Q: The target is a cupin domain-containing protein from Cytophagales, possibly just one domain of it: MEINAQNKIVRNELQNINVEKREVSLIRIVEIEFQAGQNAPLHNHPCPIVGQIVSGTCLVQIDGENPQFLKSGDTFYEPANTQIIHFDNYSQTEPMKFIAYYLTNGEKDLTEILETKEK

The starting design is a 67-residue minibinder: MSEEQRRLWGEIAALLRANEGKVTDEVIAKAQAIFKKFGYDVTPEMTERILRQHAIFLKREEAKAAQ

Folding the sequences together gives this model.
Amino acid sequence: MEINAQNKIVRNELQNINVEKREVSLIRIVEIEFQAGQNAPLHNHPCPIVGQIVSGTCLVQIDGENPQFLKSGDTFYEPANTQIIHFDNYSQTEPMKFIAYYLTNGEKDLTEILETKEK
Amino acid sequence: MSEEQRRLWGEIAALLRANEGKVTDEVIAKAQAIFKKFGYDVTPEMTERILRQHAIFLKREEAKAAQ
């Protein structure tokens, strides 16, 4: 009798993220949509966020890193207490939708806007 | 980061360095052409925003390397 091993579960690692050890007691999962051309303001989060682009396009930049252009299916990571320089829908014709997983432990506000005044 | 995107941001960095980090209309247009070459359609307004932040990033990287 031959044993056929060709029917394996296929696993593709999308991202491997080192996260500072921390307590997580509540995960919030939020679906967010940006209109065509919509940009997030400069912001940070008191907890880490992982997520995935569901549809559309996103430019992301974490402070201290190069920007990255993301598309549907790409994952992203926003470290706790780190400025998010860009989180922008760079399409002028299509909305962008993503799911964000906030890894929280009692934080009251999940997003802090860092600079809201126009200069 | 993919090899393709590393090359993209290398070209943007070279453009900004050649122009002393100044974000003029000419620099914006050149950056749009670079984005387009890599398959990204980005408006002038968003290109300017990207370039201004990237110029800040590059200056900070230069300062770290000088320490």
């Amino acid at each position: 009798m031959e044993i056929n091993a060709q029917n394996k579960i296929v696993r593709n690692e999308l991202q491997n993220i080192n996260v500072e050890k921390r307590e997580v007691s509540l995960i919030r999962i939020v679906e967010i949509e940006f209109q065509a051309g919509q940009n997030a303001p400069l912001h940070n989060h008191p907890c880490p966020i992982v997520g995935q682009i569901v549809s559309g396009t996103c430019l992301v930049q974490i402070d201290g890193e190069n920007p990255q252009f993301l598309k549907s299916g790409d994952t992203f990571y926003e470290p706790a207490n780190t400025q998010i320089i860009h989180f922008d829908n760079y399409s002028q014709t299509e909305p962008m939708k993503f799911i964000a997983y906030y890894l929280t432990n009692g934080e009251k506000d999940l997003t802090e806007i860092l600079e809201t005044k126009e200069k | 980061m993919s090899e393709e995107q590393r090359r993209l941001w290398g070209e943007i960095a070279a453009l900004l360095r050649a122009n002393e980090g100044k974000v003029t209309d000419e620099v914006i247009a050149k950056a749009q052409a670079i984005f387009k070459k890599f398959g990204y359609d980005v408006t002038p307004e968003m290109t300017e925003r990207i370039l201004r932040q990237h110029a800040i990033f590059l200056k900070r990287e230069e300062a770290k390397a000088a320490q």

Where do they meet?

A: The site spans target strands bearing T57, L59, Q61, Q68, F69, K71, I85, H86 and D88, along with loop residues N39, D63 to P67, Y90 and Q92. The binder faces it mainly with helices 1 and 3 and the loop after helix 2. All structures here are modelled, so every effect on binding is a prediction, not a measurement. Each mutant is compared with the parent sequence, meaning the best design so far.

Q: Is the binder replacement D41E affinity-enhancing, affinity-reducing or neutral?

A: Neutral, by prediction. Binder position 41 lies in the loop after helix 2 and only grazes target Y90, whether as aspartate or as the longer glutamate. The extra reach finds no new partner, and D41 stays.

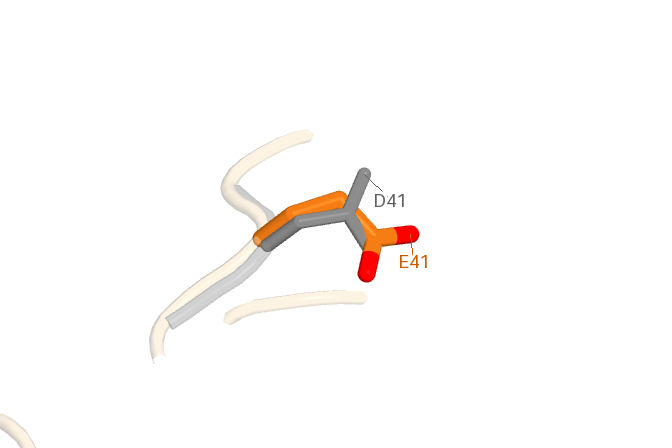
Close-up of D41E, with the old side chain gray and the new one orange; target residues, blue when present, are too distant to be drawn. The close-ups each come from a single predicted structure, whose polar contacts are dashed; the discussion ignores those that don't recur across predictions.

Q: What is the binding consequence of M46A?

A: Reduced binding is predicted. In helix 3, the binder's methionine rests against target D88 and Y90, whereas alanine scarcely reaches Y90. Shortening the side chain probably removes useful packing, so M46 stays.

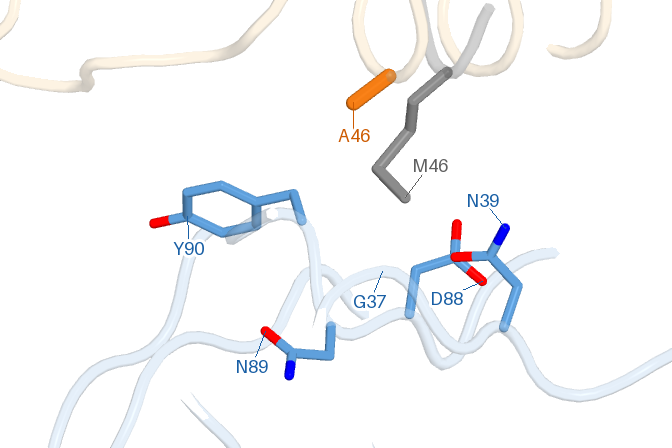
M46A, with target residues including N39, D88 and Y90.

Q: Following Q53N, how does the binder compare with the parent sequence?

A: It is predicted to bind better, and Q53N is carried forward. This helix 3 residue still lies against target I85 and H86, but now also hydrogen-bonds to H86. Asparagine is one carbon shorter, which seems to place its amide more suitably. Binder H54 also gains contact with target N66.

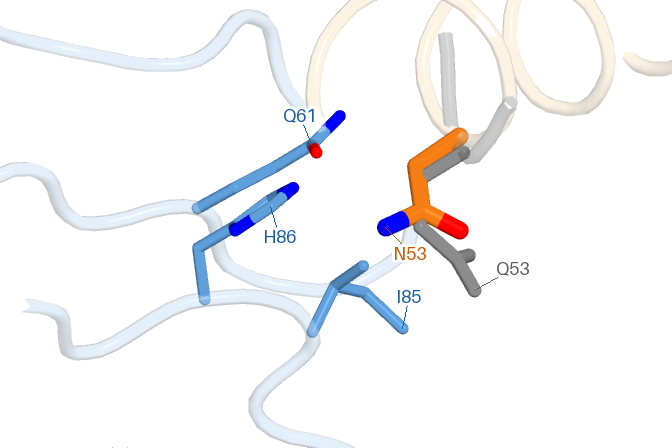
Q53N, with target Q61, I85 and H86.

Q: Is D41L likely to hurt the interaction?

A: No, the modelled interaction stays about the same. Leucine skims target Y90 just as aspartate does, apparently burying too little of its hydrophobic surface to help. The parent sequence is unchanged.

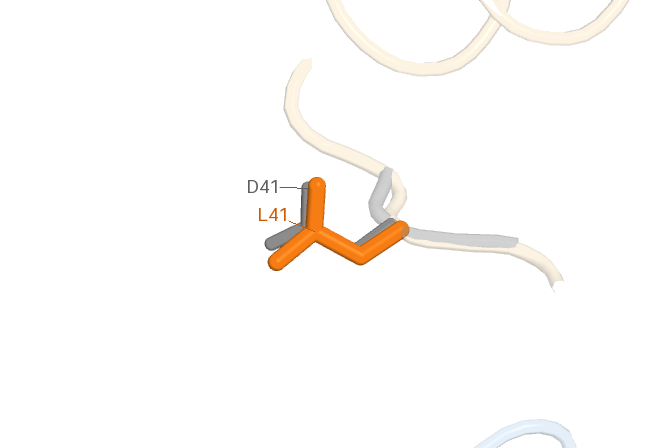
D41L, with no target residue near enough to show.

Q: Give me a call on Q5N: keep, cut or indifferent?

A: Keep; predicted binding improves. This helix 1 residue retains its hydrogen bond to the backbone of target F69, while its packing shifts from F69 to Q68. Target K71 gains a salt bridge with binder E4 and contact with binder Y40, although binder V42 and H54 lose touch with target F69 and N66, respectively. The shorter amide may let the helix settle more favorably. The parent sequence now carries Q5N and Q53N.

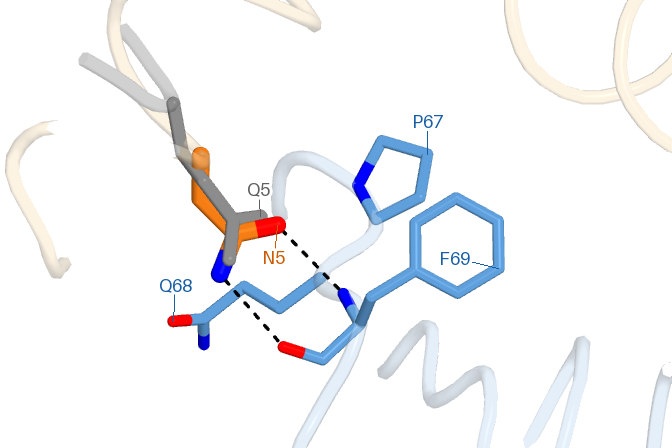
Q5N, with target P67, Q68 and F69.

Q: Does Y40W make the association less stable?

A: Yes, it is predicted to become far less stable. The binder's loop tyrosine sits against target F69, K71 and Y90. Tryptophan keeps the aromatic neighbors but trades K71 for target T57. Its larger ring system may fit this space poorly, and Y40 stays.

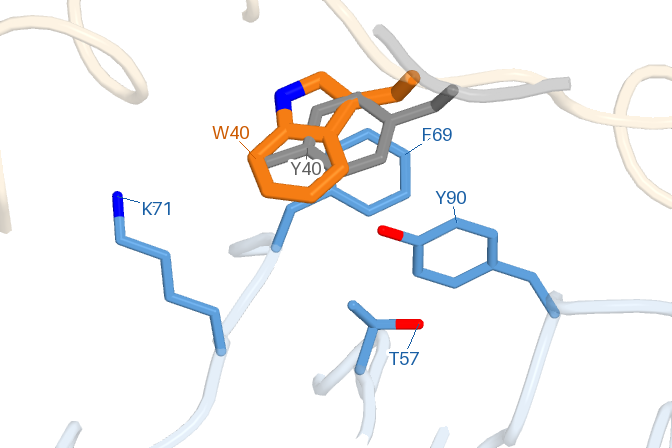
Y40W, with target T57, F69, K71 and Y90.

Q: How would you classify M46L?

A: Neutral for predicted affinity. In the current parent sequence, M46 touches target L59, D88 and Y90, while leucine holds only Y90. Taken with the alanine mutant, this suggests that what counts is enough hydrophobic bulk to reach Y90. M46 is retained.

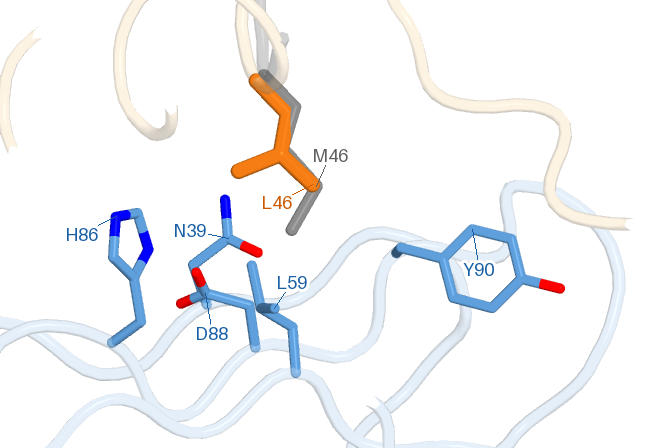
M46L, with target residues including L59, D88 and Y90.

Q: Summarise what S2E does to binding.

A: Predicted binding is sharply reduced, so S2 stays. Just ahead of helix 1, serine only brushes target Q68, and glutamate has no lasting contact. Binder M1 loses target N66 and Q68, and binder E4 loses its salt bridge to target K71, despite new contacts for binder N5, W9 and V42. Serine often caps the start of a helix, so the replacement may unsettle this end of the binder; its own contacts do not explain the drop.

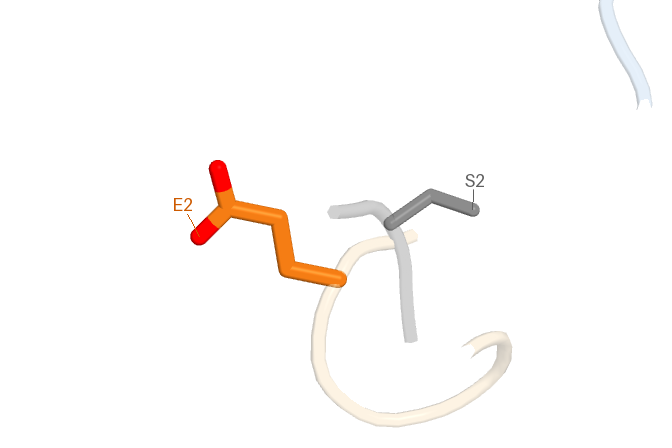
S2E, with no target residue close enough to appear.

Q: How does W9L compare with the parent sequence?

A: It is predicted to bind far worse. The helix 1 tryptophan covers target L59, P67 and F69 and hydrogen-bonds to the P67 backbone. Leucine reaches only target N66 and P67. Binder N5 and I50 pick up contact with F69, but apparently cannot substitute for a broad ring there. W9 stays.

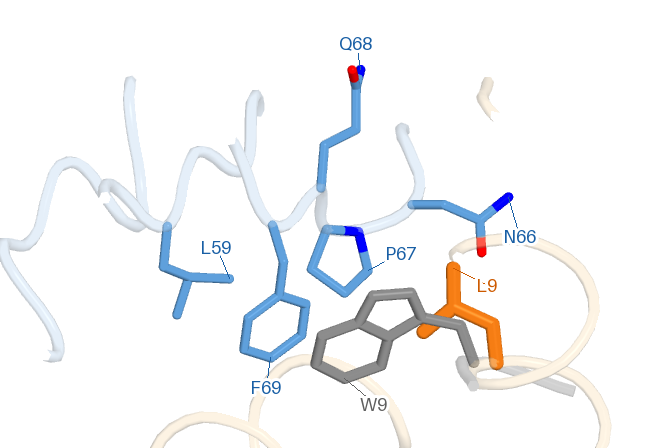
W9L, with target L59 and N66 through F69.

Q: Is N5V likely to harm the interaction?

A: Yes, the expected harm is large, and N5 stays. Valine's side chain cannot make asparagine's hydrogen bond to the target F69 backbone, and it loses target Q68 too. Binder M1 and E4 also lose their partners, suggesting that the amide anchors the start of helix 1.

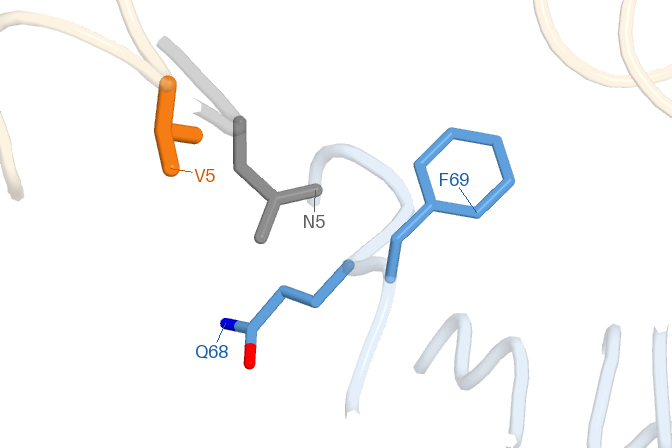
N5V, with target Q68 and F69.

Q: Keep, cut or indifferent on M1E?

A: Indifferent; computed binding is flat. The binder's terminal methionine lies against target N66 and Q68, which glutamate merely grazes. That packing appears dispensable, but with nothing gained, M1 remains.

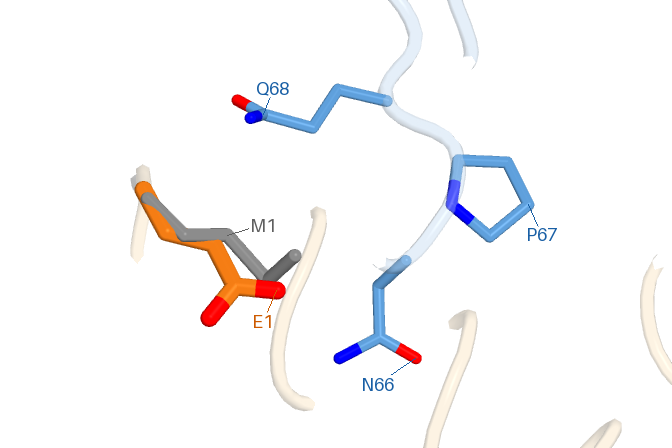
M1E, with target N66, P67 and Q68.

Q: Does D41V destabilize the association?

A: Yes, the modelled association is less stable, so D41 stays. Valine, like aspartate, hardly meets target Y90, while binder V42 and H54 regain target F69 and N66, respectively. These contacts do not explain the loss. Since glutamate and leucine are tolerated, valine's branching next to the backbone may suit the loop poorly.

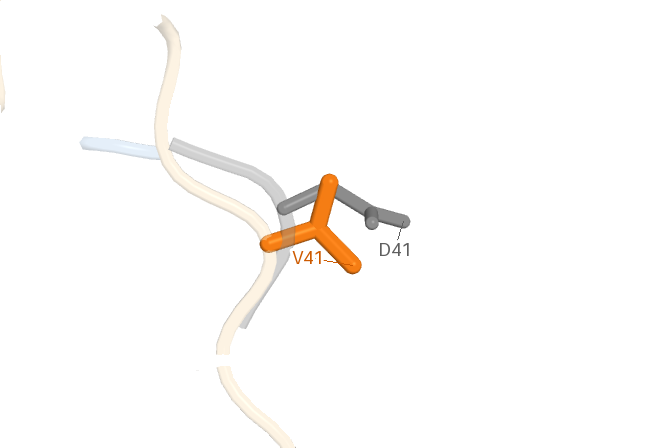
D41V, with no target residue within drawing distance.

Q: Is W9Y affinity-enhancing, affinity-reducing or neutral?

A: Neutral in the prediction, and W9 remains. Tyrosine gives up target L59 and the hydrogen bond to the P67 backbone, but lies across target P67, Q68 and F69. Binder H54 also gains a hydrogen bond to target N66, which may compensate. The contrast with leucine suggests that an aromatic ring spanning P67 and F69 is the important feature.

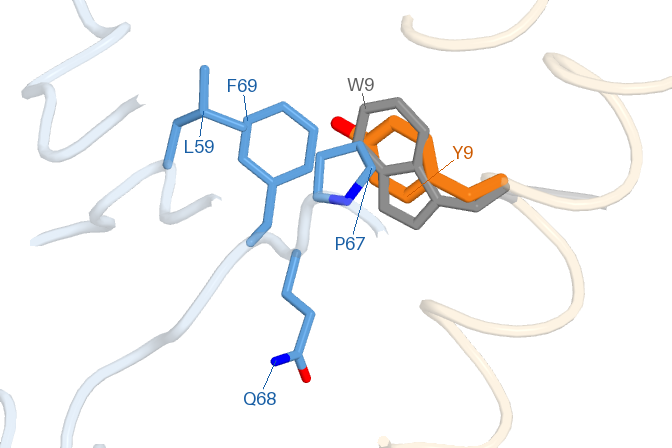
W9Y, with target L59, P67, Q68 and F69.

Q: What does N5I mean for binding?

A: Greatly reduced binding is predicted. Isoleucine makes no stable target contact, forfeiting both Q68 and the hydrogen bond to the F69 backbone. Binder E4 and Y40 also disengage from target K71. As with valine, a branched hydrophobic side chain seems unable to stand in for the amide, so N5 stays.

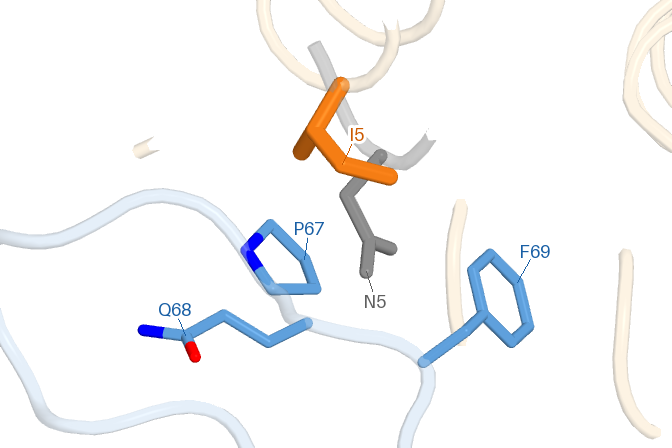
N5I, with target P67, Q68 and F69.

Q: Following R49M, how does the binder fare against the parent sequence?

A: Its predicted binding is far worse. From helix 3, arginine leans on target H86 and forms a salt bridge with target D88. Methionine preserves the H86 contact but has no charge to offer D88, which is the likely cause. Farther away, binder M1 and E4 also lose their contacts. R49 stays.

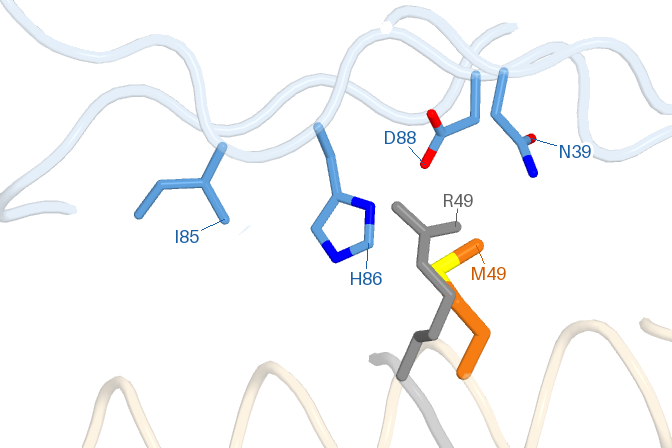
R49M, with target N39, I85, H86 and D88.

Q: Would H54L hurt the interaction?

A: No, it is expected to stay much the same. Histidine and leucine both rest on target P67 from helix 3, so this contact does not seem to require the imidazole ring. The parent sequence keeps H54.

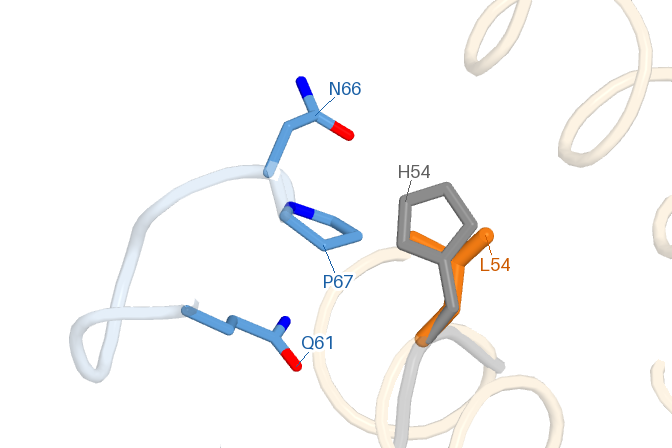
H54L, with target Q61, N66 and P67.

Q: What is your call on F57H?

A: Indifferent; predicted binding is level, and F57 remains. Either ring at this helix 3 position lies along the target loop at G64, E65 and N66. Histidine adds a hydrogen bond to N66, but its value may be offset by the cost of drawing polar groups out of water.

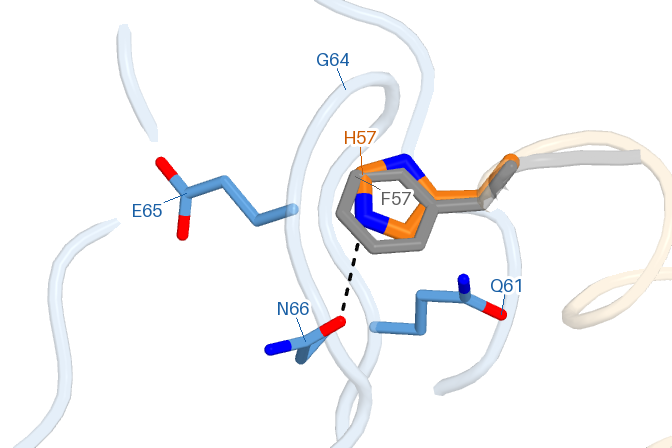
F57H, with target Q61, G64, E65 and N66.

Q: Does M1D make the association less stable?

A: No, computed stability is about the same. Aspartate loses methionine's contact with target N66 and only brushes Q68. Like glutamate, it suggests that the binder's first side chain contributes little. M1 remains.

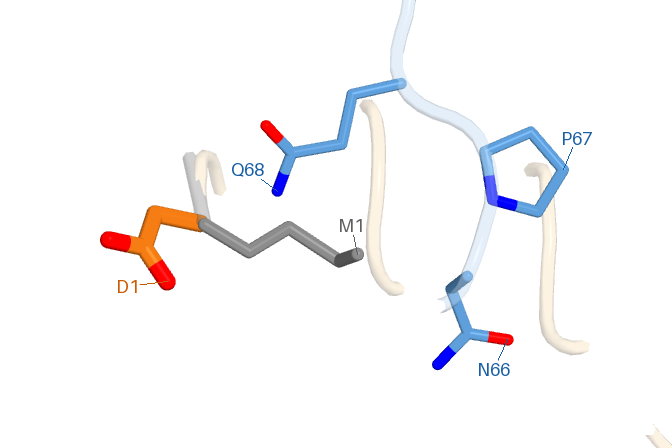
M1D, with target N66, P67 and Q68.

Q: How do you classify H54Q?

A: Neutral for predicted affinity, so H54 remains. Glutamine keeps the contact with target P67 and adds hydrogen bonds to target Q61 and N66. These may simply replace bonds to water, leaving little net gain.

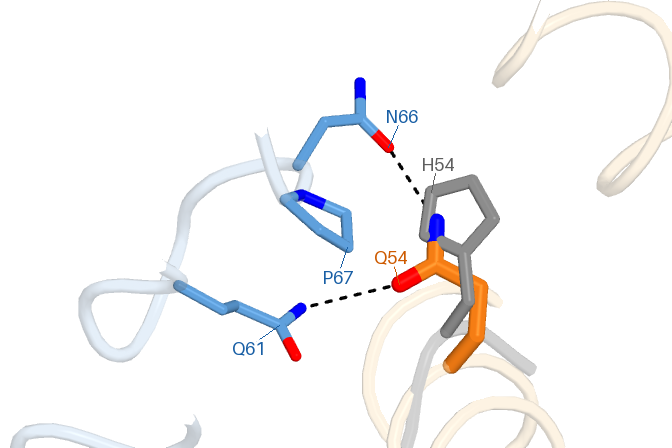
H54Q, with target Q61, N66 and P67.

Q: Which design comes out best overall?

A: The one carrying Q5N and Q53N. It is predicted to bind far better than the starting design, and its interface is modelled with confidence. Its sequence is: MSEENRRLWGEIAALLRANEGKVTDEVIAKAQAIFKKFGYDVTPEMTERILRNHAIFLKREEAKAAQ

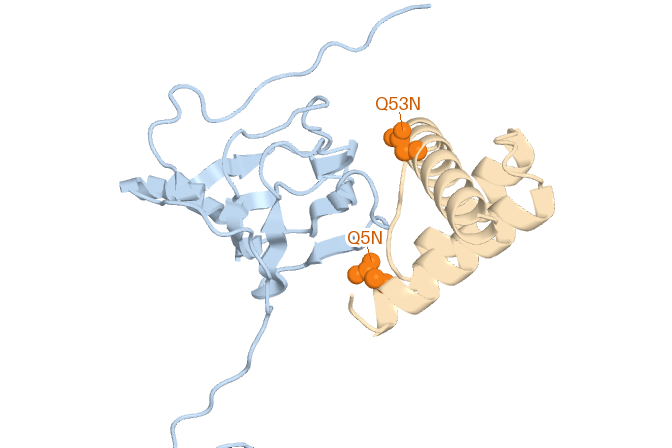
The whole final complex, with the target pale blue, the binder pale orange and the side chains changed by Q5N and Q53N as orange spheres.

Q: What does this target want from a binder?

A: The predictions favor short, well-placed amides at binder positions 5 and 53, hydrogen-bonding to the target F69 backbone and to target H86, respectively. Around target F69 they favor aromatic rings of suitable size: tryptophan or tyrosine at binder position 9, and tyrosine over tryptophan at 40. In helix 3, they favor methionine or leucine at 46 to reach target Y90, and arginine at 49 to pair with target D88. The salt bridge from binder E4 to target K71 disappears in several of the poorest mutants, though no replacement isolates its contribution.

The predictions argue against valine or isoleucine at binder position 5, leucine at 9, alanine at 46 and methionine at 49. They also disfavor glutamate in place of binder S2 and valine at 41, so a residue with little target contact is not automatically free to change. Binder positions 1, 54 and 57 tolerate the replacements tried, but extra hydrogen bonds to target Q61 or N66 bring no predicted gain in binding.